Reshaping a minibinder for a T9SS C-terminal domain

The target is a T9SS C-terminal target domain-containing protein from the Bacteroidota/Chlorobiota group, possibly just one domain of it. The site lies mostly on beta strands, with adjoining loops, and faces a helical binder of 78 residues.

Target sequence: MTYTIPFSVEEKPQLCLIELFDLSQQYIIAEIYRQECQPGAHSVEFDPSIVEDGLEAGVYILRITIGNHSEAYPFRYMP

Starting binder: SVFDLLSEEVREFAREMARKLEALLDSGAVSANSVFLHPDVRRLFRKFERKISPGEKVAFYKFLDEVVEEIEERQQQQ

Folding the sequences together gives this model.
């Protein structure tokens, strides 16, 4: 199963980074996406099966960084 | 429980978020696993997140997951 992660880039090209962390954000579990993106709407497909050693069911944190700005959101993985 | 660990201001944010999660899940607009990716939910996170202390963030996220689980369980009993 894959998940669609939308994001937008404003004004100028910026480095876009999407990372999966444990709930406390102490450990990176996976780097989902790292690309320089043009302004506009984007989406990234995330397949949890790419996670080494498998991803256990639980709640994680997605961190989306666009340029110098980061946002964090919960991510529920209950396969 | 984890809700009781939150300051009163953050509890207010949690209640507003919980109402949005319930509305989206009850409407069928999004699945329980994708609800936090919904644009309306992410917009509320942007509104509130800077006002939530680092020490409260884990409890806040965990409370929201508990809300989603409760709604999911309620729907399965219908």
């Amino acid at each position: 199963m894959t998940y669609t992660i939308p994001f937008s880039v404003e004004e100028k090209p910026q480095l876009c980074l999407i990372e999966l962390f444990d709930l406390s954000q102490q450990y990176i579990i996976a780097e989902i996406y790292r690309q320089e993106c043009q302004p506009g709407a984007h989406s990234v497909e995330f397949d949890p099966s790419i996670v080494e050693d498998g991803l256990e069911a639980g709640v994680y944190i997605l961190r989306i960084t666009i340029g110098n700005h980061s946002e964090a959101y919960p991510f529920r993985y209950m396969p | 429980s984890v809700f009781d660990l939150l300051s009163e201001e953050v509890r207010e944010f949690a209640r507003e978020m919980a109402r949005k999660l319930e509305a989206l899940l009850d409407s069928g607009a999004v699945s329980a696993n994708s609800v936090f990716l919904h644009p309306d939910v992410r917009r509320l996170f942007r509104k509130f997140e800077r006002k939530i202390s680092p020490g409260e963030k884990v409890a806040f996220y965990k409370f929201l997951d508990e809300v989603v689980e409760e709604i999911e369980e309620r729907q399965q009993q219908q």

Every structure and effect here comes from computer prediction, and none is measured. Each mutant carries several binder swaps and is compared with the template, the best design so far. Swaps made together cannot be credited or blamed individually.

Is p.Asn33Asp with p.Arg42Leu and p.Glu69Lys favourable or unfavourable for binding?

Result: Unfavourable, as predicted. Binder Asn33, in helix 2, hydrogen-bonds to the target's Tyr3, Arg76 and Met78 backbone, whereas aspartate only grazes them. Leu42 trades a hydrogen bond to the target's Pro6 backbone for packing, and Lys69 stays peripheral. The lost bonds may outweigh the added packing.

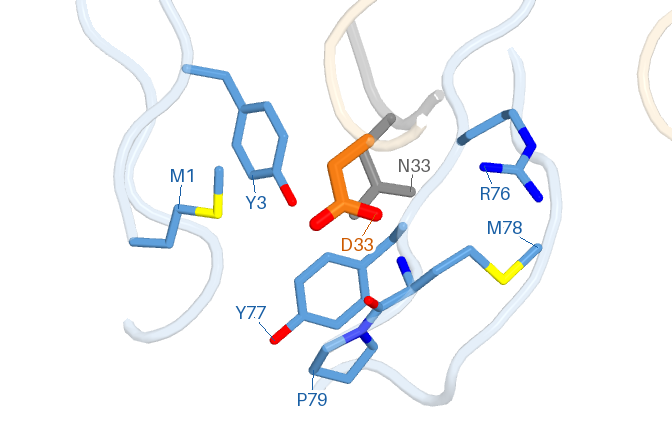
p.Asn33Asp near target Tyr3, Arg76 and Met78, with the old side chain gray, the new one orange and target residues blue. Dashes in these pictures mark polar contacts in a single prediction; the discussion ignores those that don't recur across predictions.

Do p.Ala32Ile, p.Glu49Lys and p.Glu72Lys weaken or strengthen the binder's grip?

Result: They greatly weaken the predicted grip. Binder Ile32 gains packing against the target's Arg76, but Lys72 gives up a salt bridge to it and Asn33 loses its hydrogen bond there. Lys49 hardly reaches the target. Disturbing several partners of one arginine may be costly, even though binder Glu69 now pairs with it.

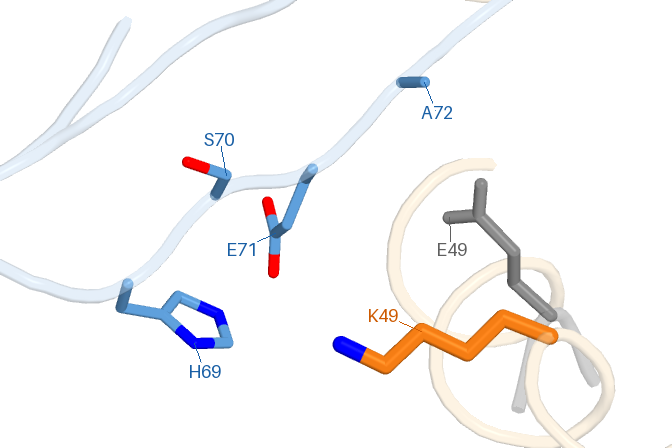
p.Glu49Lys near target His69, Ser70, Glu71 and Ala72.

Is the mutant with p.Arg46Tyr, p.Lys62Arg and p.Val68Ala a tighter or looser binder?

Result: Much looser in the model. Binder Arg46, in helix 3, forms a salt bridge with the target's Glu71 and a hydrogen bond with its Tyr73; tyrosine keeps neither. In helix 4, Arg62 leaves the target's Leu23, and the small Ala68 scarcely reaches its Arg76.

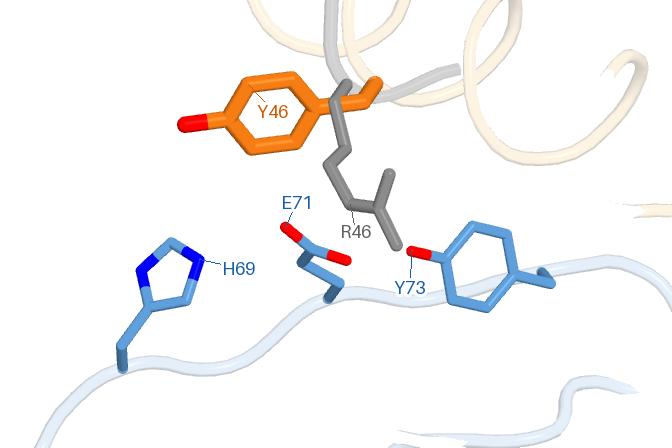
p.Arg46Tyr near target His69, Glu71 and Tyr73.

In what direction, if any, do p.Ser34Arg, p.Phe36Arg and p.Arg42Tyr move binding?

Result: Sharply downward by prediction, with no reliable placement of the binder. New contacts cannot be read. Binder Phe36 normally rests on the target's Pro74 and Arg76, so arginine here plausibly replaces useful packing with charge repulsion.

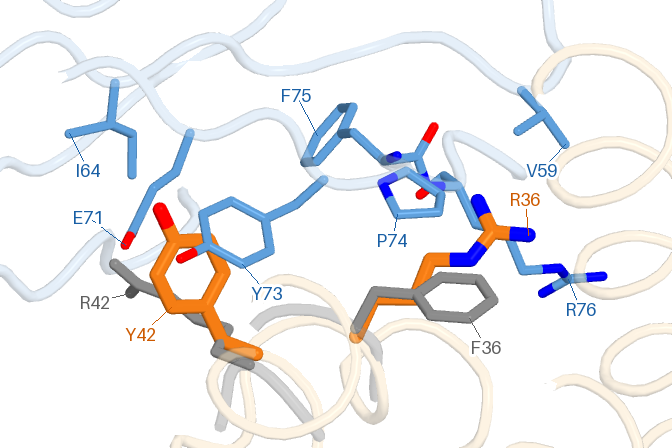
p.Arg42Tyr and p.Phe36Arg, overlaid on the template's pose, with target Tyr73, Pro74 and Arg76.

Is p.Arg42Met with p.Glu69Thr and p.Glu70Ala favourable or unfavourable?

Result: Strongly favourable in the prediction, and this mutant becomes the template. Binder Met42 lays a flexible, nonpolar chain against the target's Pro6 and Tyr73. Thr69 adds a hydrogen bond to the target's Arg76, while Ala70 makes no lasting contact. Binder Leu37 settles onto the target's Tyr3 and Phe75, although Arg46 loses its salt bridge. Similar packing appears in the Leu42 mutant, so packing alone probably does not explain the gain.

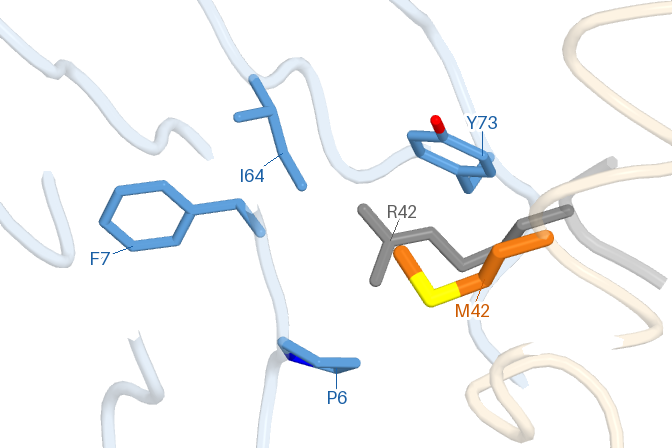
p.Arg42Met near target Pro6, Phe7, Ile64 and Tyr73.

Do p.Phe45Glu, p.Glu49Lys and p.Val68Thr weaken or strengthen the grip?

Result: They weaken the modelled grip. Binder Lys49 gains a salt bridge to the target's Glu71, and Thr68 still touches its Arg76. Glu45, in helix 3, lies on the target's Tyr73 and Pro74 as phenylalanine does, but a charged group probably suits those rings poorly.

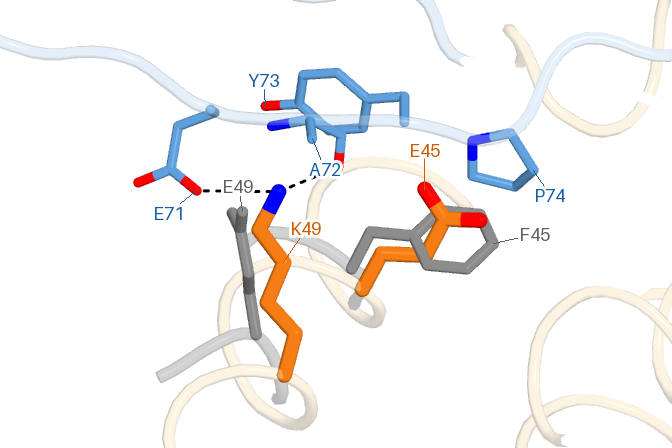
p.Phe45Glu and p.Glu49Lys near target Glu71, Ala72, Tyr73 and Pro74.

Is the mutant with p.Val2Tyr, p.Ser34Gln and p.Asp65Asn tighter or looser?

Result: Predicted to be tighter, and all three swaps join the template. Binder Gln34 reaches further than serine, packing against the target's Thr4 and hydrogen-bonding to its backbone. Asn65, in helix 4, stays on the target's Val59 and exchanges a salt bridge with its Arg76 for a hydrogen bond and packing. Binder Leu37 also reaches the target's Leu62, while Tyr2 stays clear of the interface.

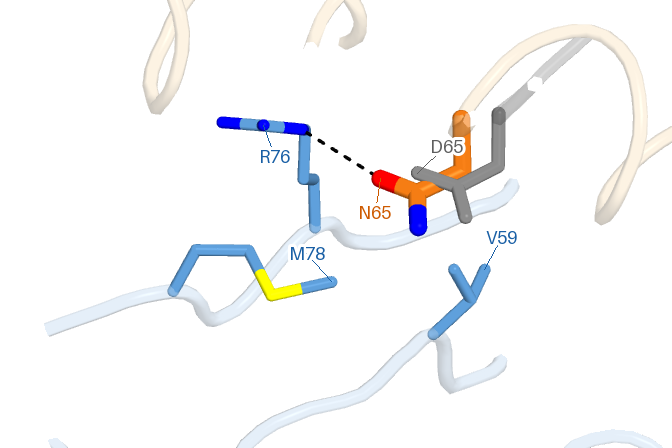
p.Asp65Asn near target Val59, Arg76 and Met78.

Which way, if any, do p.Phe36Tyr, p.Arg46Trp and p.Asn65Arg move binding?

Result: Far downward, according to the model. Binder Tyr36 preserves the phenylalanine's contacts, but Trp46 leaves the target's Tyr73 for its His69 and Glu71. Arg65 loses hold of the target's Arg76, perhaps through like-charge repulsion. Binder Gln34 also lets go of the target's Thr4.

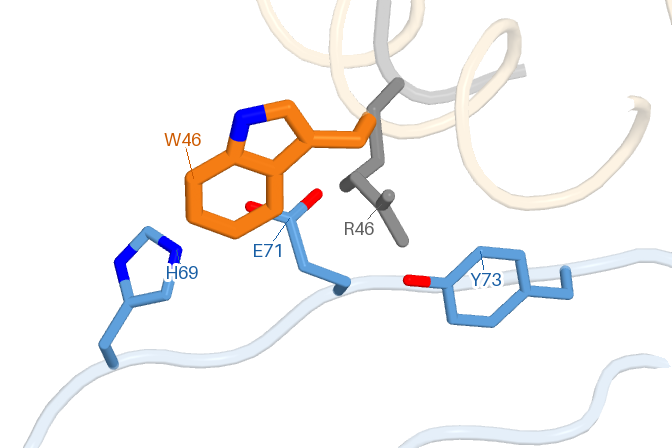
p.Arg46Trp near target His69, Glu71 and Tyr73.

Is p.Met42Ser with p.Lys62Tyr and p.Val68Lys favourable or unfavourable?

Result: Highly unfavourable in the prediction, which finds no dependable binding arrangement. Serine is probably too short to replace binder Met42 on the target's Pro6 and Tyr73. Lys68 would bring positive charge toward the target's Arg76, and Tyr62 alters a contact with its Leu23.

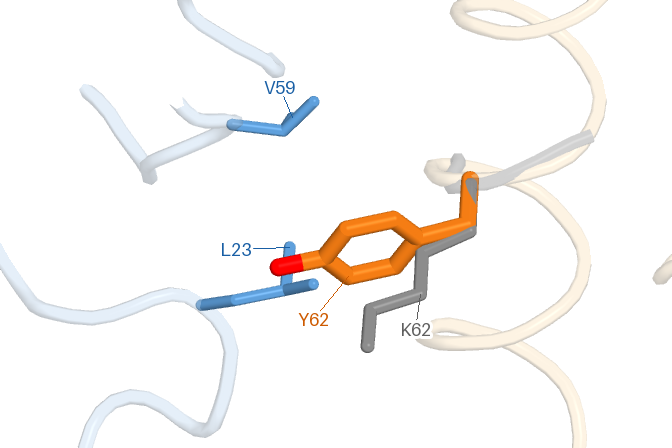
p.Lys62Tyr, overlaid on the template's pose, with target Leu23 and Val59.

Do p.Phe36Tyr, p.Leu37Met and p.Glu72Trp weaken or strengthen the grip?

Result: They weaken the computed grip. Binder Tyr36 again keeps its partners, while Trp72 forfeits the salt bridge to the target's Arg76. Met37 shifts from the target's Tyr3 and Phe75 toward its Ile5, Pro6 and Tyr73. Branched leucine may fit this nonpolar patch better.

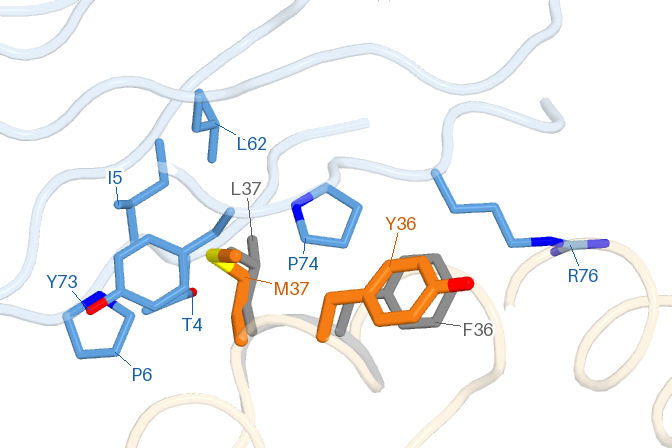
p.Leu37Met and p.Phe36Tyr near target Ile5, Pro6, Leu62, Tyr73, Pro74 and Arg76.

Is the mutant with p.Gln34Leu, p.Phe45Arg and p.Asn65Asp tighter or looser?

Result: Predicted to be far looser, with no trustworthy pose. Leucine cannot make binder Gln34's side-chain hydrogen bond, and Arg45 puts a charge where phenylalanine covers the target's Tyr73 and Pro74. These are likelier causes than Asp65, which earlier templates accommodate.

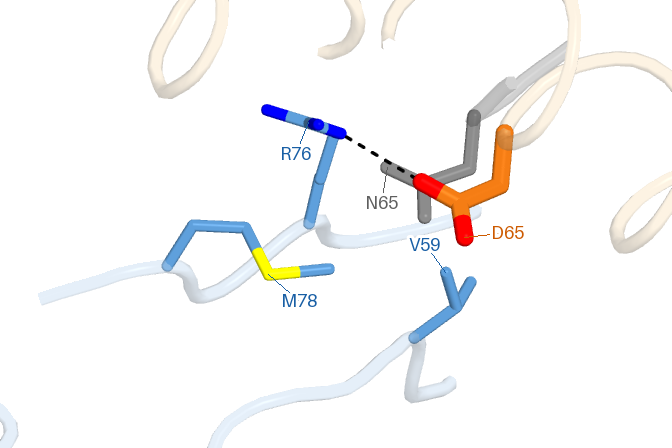
p.Asn65Asp near target Val59, Arg76 and Met78.

In what direction, if any, do p.Gln34Glu, p.Arg46Asp and p.Tyr61Trp move binding?

Result: Downward in the model. Binder Glu34 loses the bond to the target's Thr4 backbone. Asp46 still hydrogen-bonds to the target's Tyr73, but both it and binder Glu49 sit near the target's Glu71, where repulsion is likely. Trp61 keeps the tyrosine's packing on the target's Leu23, Ile61 and Pro74 and adds its Ala72.

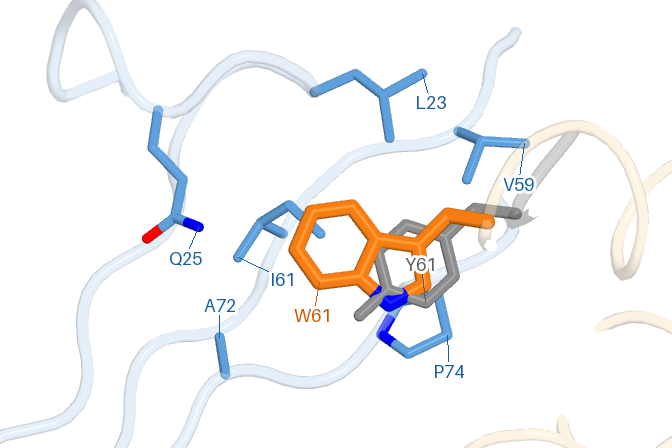
p.Tyr61Trp near target Leu23, Ile61, Ala72 and Pro74.

Is p.Arg46Glu with p.Tyr61Asp and p.Glu72Tyr favourable or unfavourable?

Result: Unfavourable by prediction. Binder Glu46 retains the arginine's contacts but brings negative charge to the target's Glu71. Short, charged Asp61 keeps the target's Pro74 while losing its nonpolar Leu23 and Ile61. Binder Tyr72 has no stable partner.

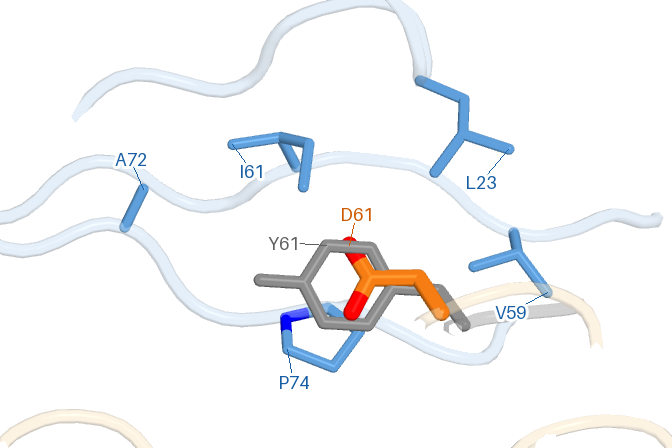
p.Tyr61Asp near target Leu23, Ile61 and Pro74.

Do p.Asn33Leu, p.Asn65Met and p.Thr69Trp weaken or strengthen the grip?

Result: They weaken the predicted grip severely. Binder Leu33 touches the target's Met1 and Tyr3, just as asparagine does in this template. Met65 packs without hydrogen-bonding, Trp69 loses contact, and Phe36 slips off the target's Arg76. That arginine seems to need polar partners.

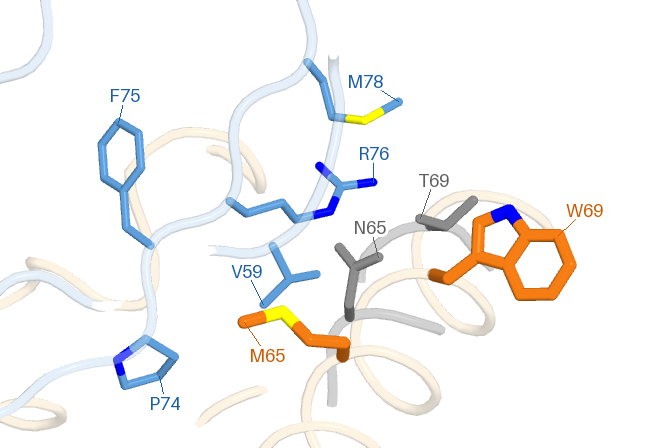
p.Asn65Met and p.Thr69Trp near target Val59, Pro74 and Arg76.

Is the mutant with p.Phe36Leu, p.Met42Asn and p.Arg46Ile tighter or looser?

Result: Much looser, as computed. Binder Leu36 keeps both partners, but polar Asn42 loses the target's Pro6. Ile46 leaves the target's Glu71 and cannot hydrogen-bond to its Tyr73. Every mutant seen to lose that bond fares very poorly, suggesting that it matters.

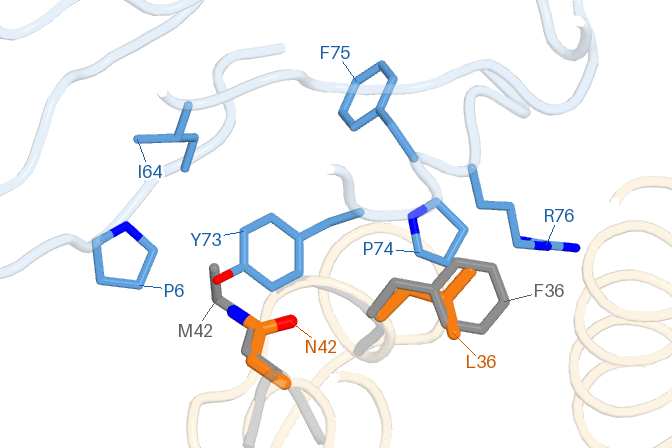
p.Phe36Leu and p.Met42Asn near target Pro6, Tyr73, Pro74 and Arg76.

Which way, if any, do p.Glu49Asp, p.Val58His and p.Glu72Tyr move binding?

Result: Neither way; predicted binding stays about level, and the template is kept. Binder His58 takes over valine's packing on the target's Leu23, and Asp49 gives up only a glancing contact. Tyr72 drops the salt bridge to the target's Arg76, while binder Asn65 gains a backbone hydrogen bond to that residue. The bridge thus appears dispensable here.

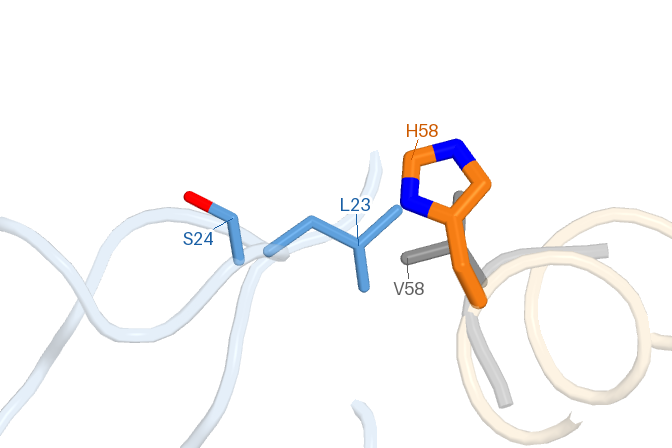
p.Val58His near target Leu23 and Ser24.

Is p.Ala32Val with p.Glu49Leu and p.Glu72Leu favourable or unfavourable?

Result: Unfavourable in the model. Binder Val32 and Leu49 remain marginal, and Leu72 only brushes the target's Arg76. The salt bridge is gone, but the previous mutant tolerates that, so the contacts do not fully explain the decline.

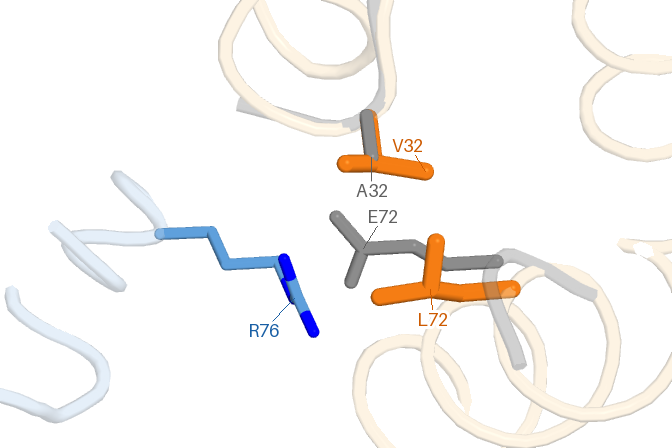
p.Glu72Leu and p.Ala32Val near target Arg76.

The best design carries p.Val2Tyr, p.Ser34Gln, p.Arg42Met, p.Asp65Asn, p.Glu69Thr and p.Glu70Ala. It is predicted to bind far better than the starting design, with a confidently modelled interface.

Final binder: SYFDLLSEEVREFAREMARKLEALLDSGAVSANQVFLHPDVMRLFRKFERKISPGEKVAFYKFLNEVVTAIEERQQQQ

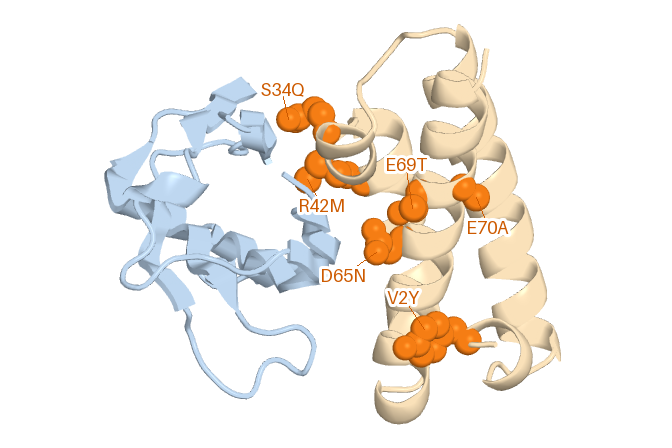
The final complex, with the target pale blue, the binder pale orange and side chains that differ from the start as orange spheres.

The predictions favour nonpolar cover across the target's strands. Binder Leu37 lies on the target's Tyr3, Leu62 and Phe75, and Met42 on its Pro6 and Tyr73. Aromatic Phe36, Phe45 and Tyr61 of the binder surround the target's Pro74, while Val58 and Lys62 meet its Leu23.

They also favour well-placed polar groups: binder Gln34 for the target's Thr4 backbone, Arg46 for its Tyr73, and neutral Asn65 and Thr69 for its Arg76. Binder Val68 and Glu72 support that arginine, although the salt bridge is not always needed.

The predictions argue against charges at binder positions 36, 45 and 61, small polar residues at 42, and acids or bulky nonpolar groups at 46. They also discourage positive charges facing the target's Arg76, or replacing its hydrogen-bond partners with nonpolar bulk. Each preference is inferred from swaps made in combination.